# A minibinder against an Austwickia nucleoside triphosphate pyrophosphohydrolase

The surface this binder covers has a protruding loop of proline, alanine and leucine, strands carrying basic and hydrophobic side chains, and the acidic start of a helix. It belongs to a (deoxy)nucleoside triphosphate pyrophosphohydrolase from Austwickia, possibly one domain of the full protein. The binder is helical and 81 residues long. All structures and binding outcomes here are computed predictions, not measurements.

Target sequence: MTRDQDHHALATGPTVPGYRPHGDDQHIGVVGVALVDSLARPTQLLAARRNGPPALAGRWELPGGKVEAGESWTEAAQREIREELGVDIRLGDFLPGPGLGHLWRLGPRHVMGVWLAETTCGTPCARQDHDEIRWLDRACLHDIDWLEGDLPVVGTLKDRLRG

Starting binder: MMSAEELKKEWKKKVDDFEAAGASEEQAKQFAKEIAEEFVKKGGEEAVKKLMEWAKKEDTPMSILALEAFKEALKRLKEQQ

Structure prediction before any mutation:
């Protein structure tokens, strides 16, 4: 019974020695949002299909984006979801990754912090950078063409979905 | 036509957005090719050559891929003339 006391790791999770969200020679933070149908009983995950650039058009990802200067990770999550899906969310658990600071590697200079979330107001719809969204059941998580950087996260999320 | 400074600004934005997506190495190569073709069209040979000098100093994985792609795009442009 130490999960609540392990909440210390979530409070310090995105903190990586030498990491800065907008550093010029450090890793850049990206928030990914695992938007589920319900945090209490998650059965579906929302995926968003990119409309560009041409090299990435048609590939699927967790909605999210770069953490901006002066912004916390969780503030970035709220902002990105409003921009990309047009809804408000309530954040749930931080999903720890295998990397330093419990983050997921996206590339040489980019790391991703992932939070579970549910919608509190509105119905998600594709906006701006996406042309489609899709709710995926546990059994269907790999029926779409995920970006390479999202695949490890999706694999872990499968264990979090019911059914 | 766009100046080298305008192309550099656009490059920085496009690369920052692309790198945040967690794409594969093959997608990064394709992206570099797409940008190089676009920038030759938008800025012409002289602006792209100036941009390439800046990219050499940048010395990042994406700038290295871009230099290769710009060289190929300029070569194709000259072959068509």

At the outset, the binder's first helix sets D17 and A20 against target K66, and F18 against target L56. In the following loop, binder G22 makes a backbone hydrogen bond with target G149, and S24 rests on target E148. The second helix lays Q27, Q30, F31 and E34 along the target's P53–L56 loop. Each design is compared with the parent sequence, meaning the best one so far.

## 1. Q27D

Q27D, applied to this binder, yields a tighter predicted binder of the target. The glutamine in the second helix lies against target L56. Aspartate keeps that contact and adds a salt bridge to target R59, so the gain probably comes from placing a negative charge beside the arginine. Q27D enters the parent sequence.

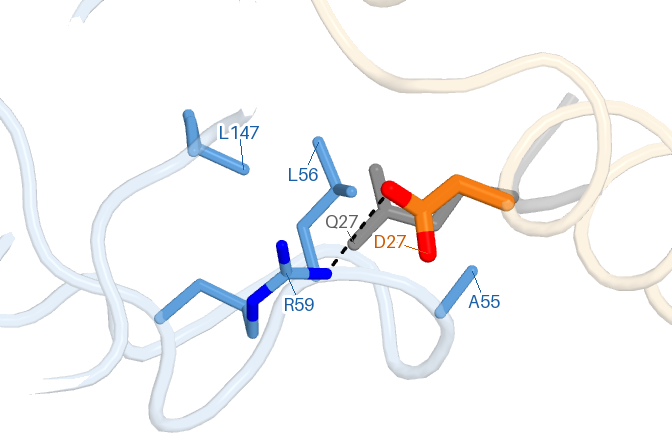
Q27D near target A55, L56, R59 and L147, with the old side chain gray, the new one orange and target residues blue. Dashes in these pictures mark polar contacts in a single prediction; a bond that most other predictions lack is treated as absent in the text.

## 2. W11Y/A23G

What W11Y/A23G does to modelled binding is improve it. Position 11, in the first helix, has no lasting target contact as either aromatic residue. In the loop, A23 grazes target L56 and E148, while glycine grazes L147 and E148. Glycine may let the turn settle more comfortably, but the contacts explain little and neither change is tested alone. Both are carried forward.

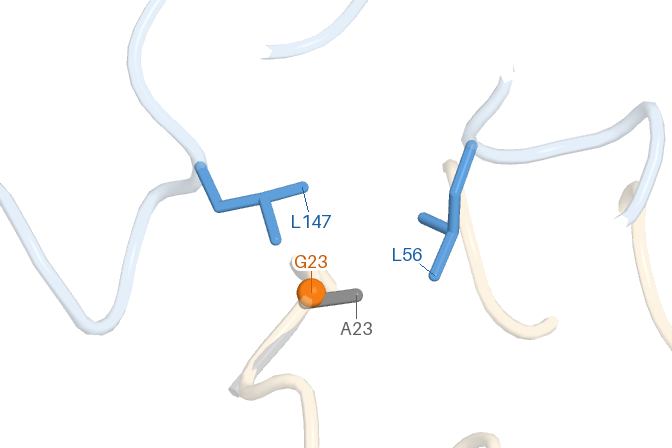
A23G near target L56 and L147.

## 3. A21Y

Per the model, A21Y probably impairs recognition of the target severely. Binder A21, at the end of the first helix, sits in light contact with target R50, L56, L147 and D150. With tyrosine there, no reliable bound arrangement emerges. I read this as an enclosed spot with room for a methyl group but not a large side chain.

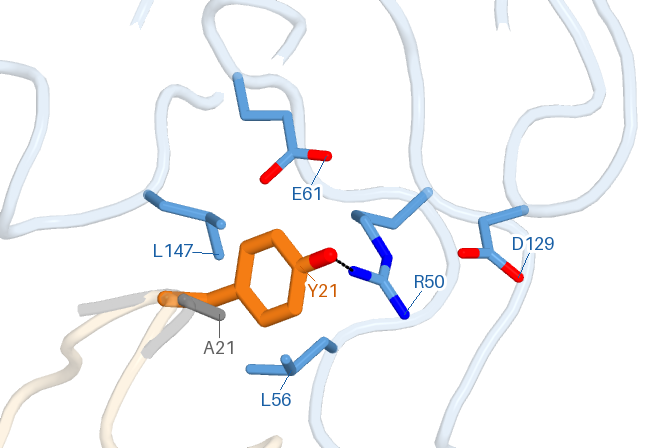
A21Y among target R50, L56, E61, D129 and L147.

## 4. F18Y/F31M

The sequence containing F18Y/F31M is predicted to bind far more loosely. In the parent sequence, F18 leans on target L56 and F31 on target P53, giving the loop an aromatic partner from each helix. The variant cannot be placed with confidence. An added hydroxyl or the loss of a flat ring could each spoil this nonpolar fit, and the pair doesn't tell us which.

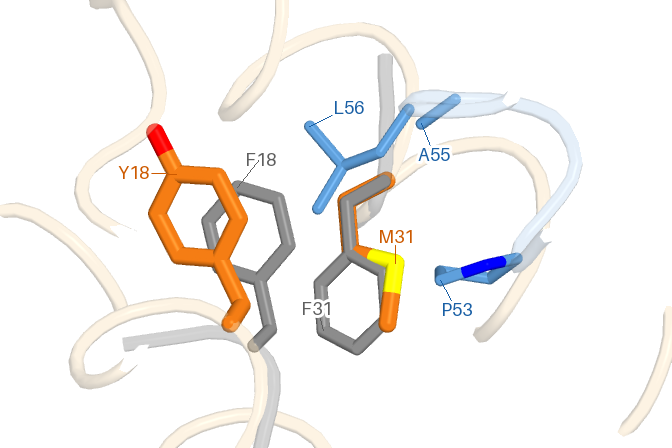
F18Y and F31M beside target P53, A55 and L56.

## 5. D16V/S24E

The computed outcome of D16V/S24E for engagement of the target is a large loss. Binder D16 by now forms a salt bridge with target K66 and a hydrogen bond with H110, and valine can make neither. S24E puts a carboxylate where serine rests on target E148, inviting repulsion. Either could explain why the model finds no convincing complex.

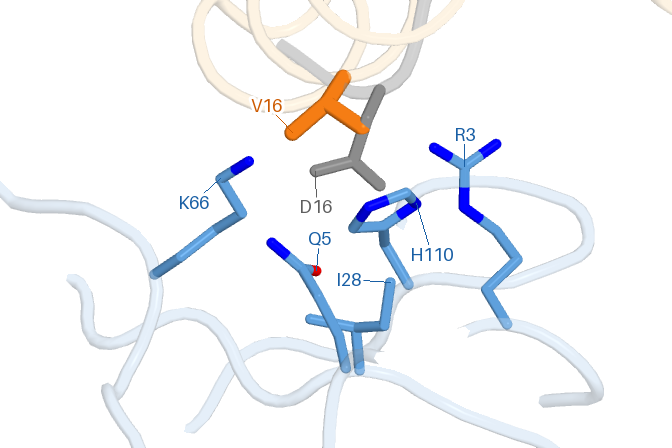
D16V, laid onto the earlier design's pose, near target I28, K66 and H110.

## 6. A21Y/F31T

I'd call A21Y/F31T a heavy loser for predicted binding. Tyrosine again takes the enclosed alanine site, and threonine removes the ring that covers target P53. The binder's placement is again uncertain. Since A21Y does this by itself, we learn little about F31T.

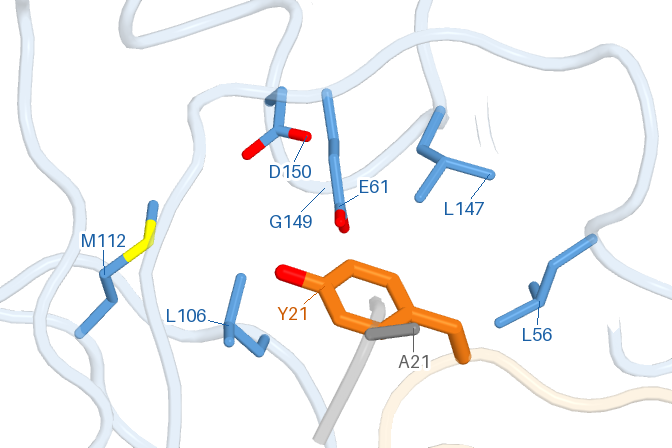
A21Y surrounded by target L56, E61, L106, L147 and D150.

## 7. F18I

F18I yields a much looser binder in the prediction. Isoleucine keeps the phenylalanine's contact with target L56 and also reaches P53, so lost contacts don't explain the drop. My inference is that the particular shape of phenylalanine matters, perhaps for packing between the binder's helices as well. That would also fit the design containing F18Y.

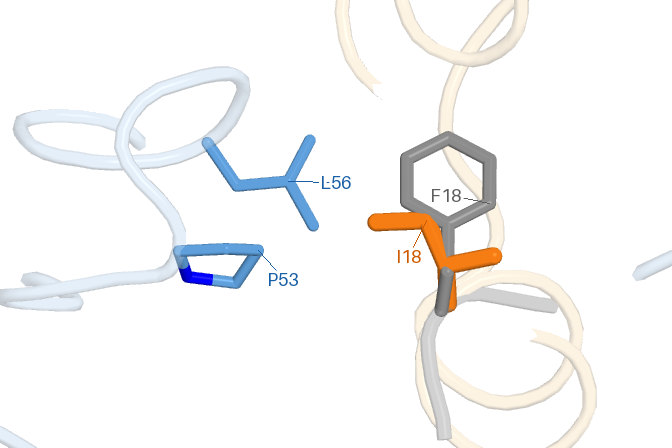
F18I next to target P53 and L56.

## 8. A20V

A20V sharply reduces the binding expected from the model. The alanine nestles against target K66 and H110, whereas valine contacts V30 instead. Binder E19 picks up a contact with H110, but D16 loses its hydrogen bond to that histidine and D17 loses its salt bridge to K66. The branched side chain appears to shift the first helix away from its polar partners.

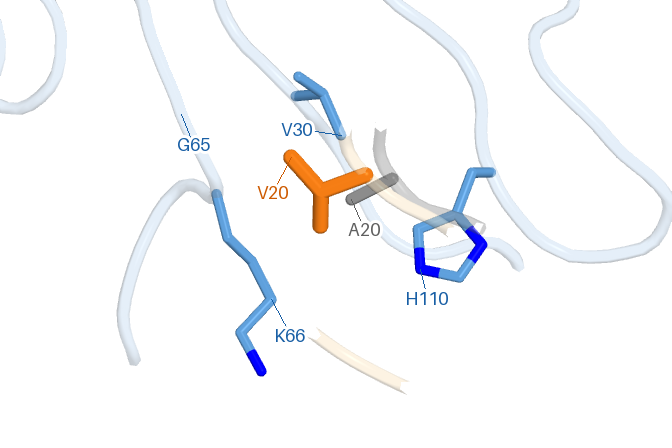
A20V with target V30, G65, K66 and H110.

## 9. I64K/Q80N

According to the model, I64K/Q80N probably enhances recognition of the target by a wide margin. Both positions are in the binder's fourth helix, and neither holds a target contact before or after, so the interface offers no explanation. An effect on the binder's own fold is possible, though I can't assign it to either change. Both join the parent sequence.

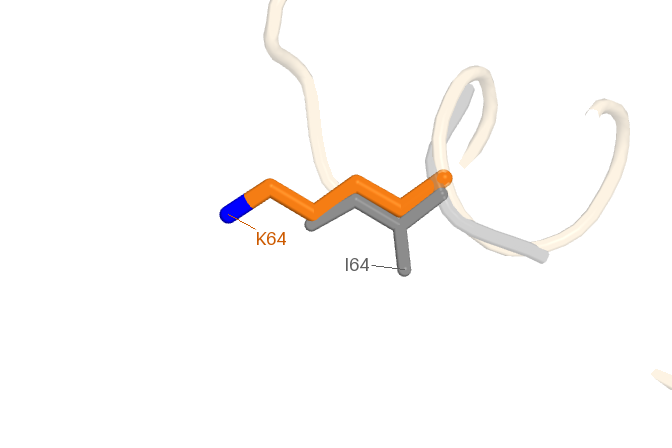
I64K, with no target residue close enough to be drawn.

## 10. E19T/A21L

The sequence containing E19T/A21L binds far more loosely in the model. Binder E19 has a salt bridge to target R109, which threonine gives up for contact with H110. Leucine at 21 presses on target R50 and L56 but loses alanine's light contacts with E61, L147 and D150. Crowding would agree with the A21Y result, though the lost charge may contribute too.

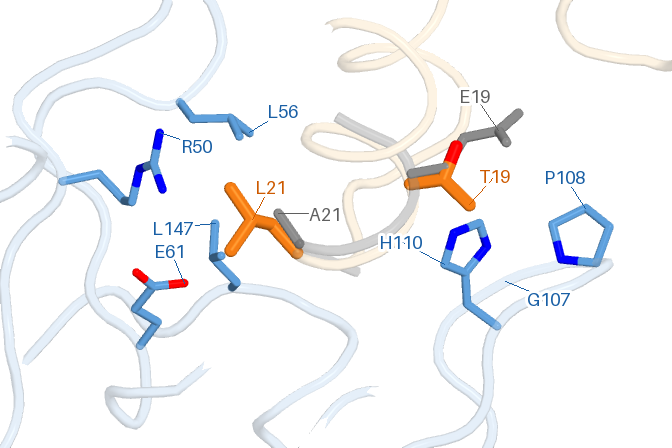
E19T and A21L near target R50, L56, E61, P108, H110 and L147.

## 11. E19H

For predicted engagement, the outcome of E19H is a loss. Histidine lies against target P108 and H110 in place of the salt bridge to R109, and binder A20 slips off H110. Like threonine, it lacks a negative charge, which suggests that packing here is a poor substitute for pairing with the arginine.

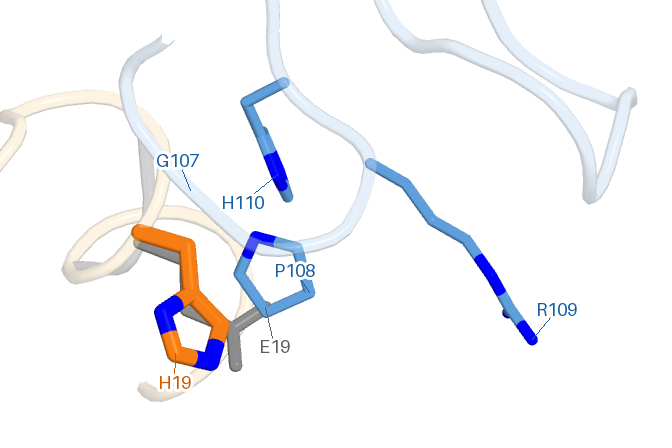
E19H beside target G107, P108, R109 and H110.

## 12. A20G/E34V

I'd call A20G/E34V a major loser for modelled binding. Glycine only skims target V30, L106 and H110, where alanine sits firmly on K66 and H110. In the second helix, E34 lies across target P54 and A55 and hydrogen bonds to the A55 backbone. Valine cannot make that bond and just brushes P54, and binder F31 also leaves target P53. Both helices seem to lose their grip, so I can't divide the blame.

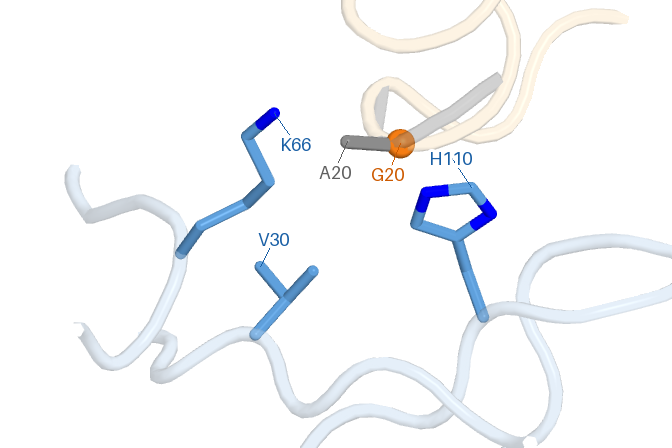
A20G facing target V30, K66 and H110.

## 13. Q30M/F31Q

Q30M/F31Q yields a looser predicted binder. The partners are unchanged, with position 30 on target A55 and position 31 on target P53, so the contacts alone don't account for it. Proline rings tend to pack well against aromatic faces, which makes me suspect the lost phenylalanine, but that change isn't isolated.

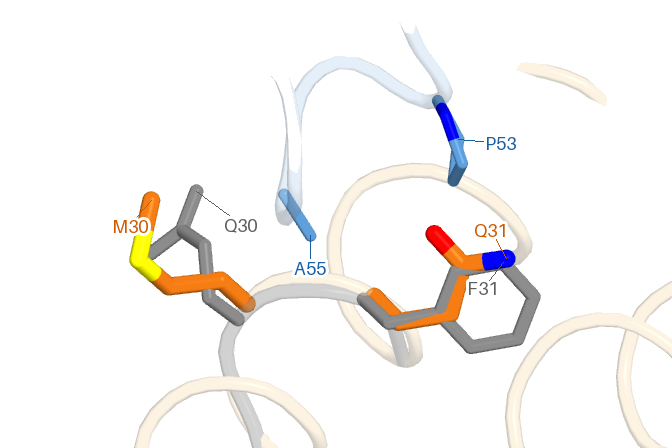
Q30M and F31Q against target P53 and A55.

## 14. D16E/A20V

What D16E/A20V does to computed binding is reduce it. Glutamate keeps the salt bridge to target K66 but not aspartate's hydrogen bond to H110. Valine again moves to target V30, and binder D17 again loses K66. New contacts, E19 on target H110 and a G22 backbone hydrogen bond to target E148, don't compensate. The drop is milder than for A20V alone, but the parent sequence differs, so D16E cannot be called a rescue.

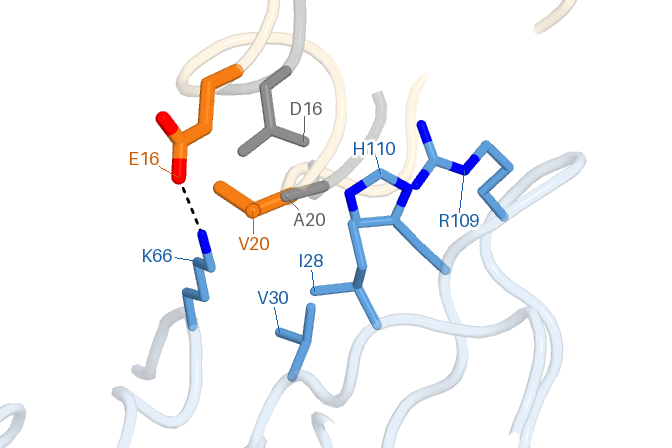
D16E and A20V near target I28, V30, K66, R109 and H110.

## 15. A20N/F31G

Per the model, A20N/F31G probably does serious harm to recognition. Asparagine brings a larger, polar group to alanine's seat on target K66 and H110, while glycine removes the side chain on target P53 and may weaken the second helix. No dependable complex is predicted, and either change could be responsible.

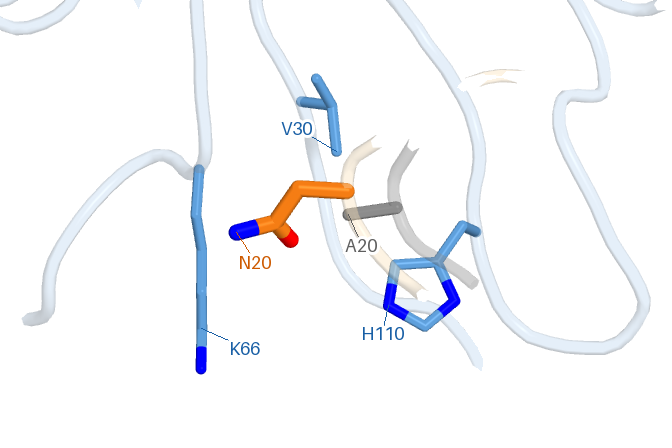
A20N near target V30, K66 and H110.

## 16. D27V/E34L

The sequence containing D27V/E34L is expected to bind much more loosely. These nonpolar side chains can supply neither D27's salt bridge to target R59 nor E34's hydrogen bond to the target A55 backbone. The model no longer settles on a trustworthy placement, which suggests that the second helix needs at least one of these polar anchors.

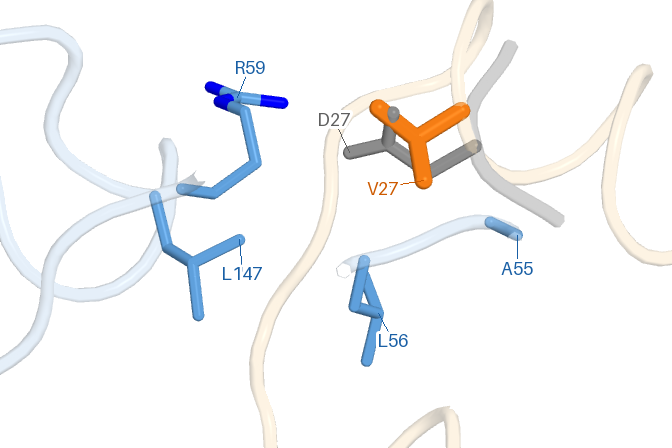
D27V near target A55, L56, R59 and L147.

## 17. Q30K/P61K

The predicted outcome of Q30K/P61K is essentially no change. Lysine at 30 rests on target A55 as glutamine does, plausibly through the aliphatic stretch that both share with methionine. Binder position 61, in the fourth helix, makes no persistent target contact either way. The parent sequence is kept.

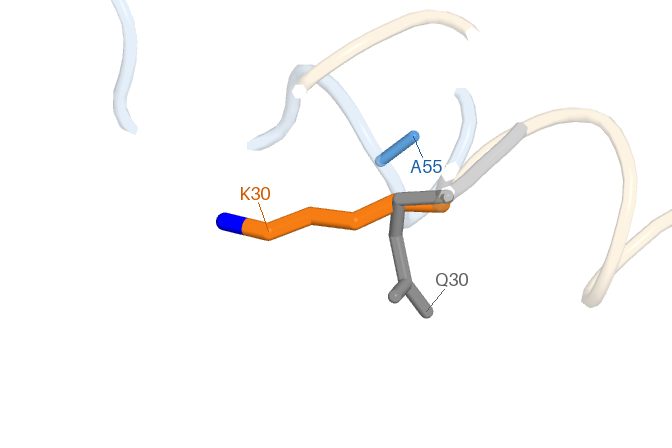
Q30K beside target A55.

## What the target asks of a binder

The best sequence is design 9, which carries W11Y/A23G/Q27D/I64K/Q80N. It is predicted to bind far better than the starting binder, with a confidently modelled interface.

Final binder: MMSAEELKKEYKKKVDDFEAAGGSEEDAKQFAKEIAEEFVKKGGEEAVKKLMEWAKKEDTPMSKLALEAFKEALKRLKENQ

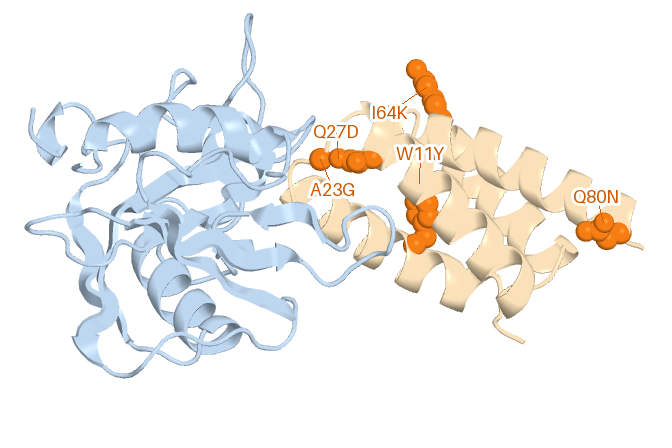
The final complex, with the target pale blue, the binder pale orange and side chains that differ from the start shown as orange spheres.

The predictions favor acidic binder residues facing the target's basic ones: D16 and D17 at K66, E19 at R109, and D27 at R59. Single changes support the charges at 19 and 27 most directly. Binder D16 also hydrogen bonds to target H110, and E34 to the target A55 backbone.

On the target's protruding loop, they favor phenylalanine at binder 18 against L56 and, less certainly, at 31 against P53. Position 30 appears more tolerant, accepting glutamine or lysine.

Where the first helix ends, they favor small residues: alanine at 20 and 21, then a G22–G23–S24 turn lying along target L147–G149. Glycine 23, like Y11, K64 and N80 away from the interface, comes from a paired change, so its own contribution is unknown.

They disfavor extra bulk at 20 or 21, replacing either phenylalanine, and trading the acidic anchors for hydrophobic side chains, even when the replacement finds new contacts.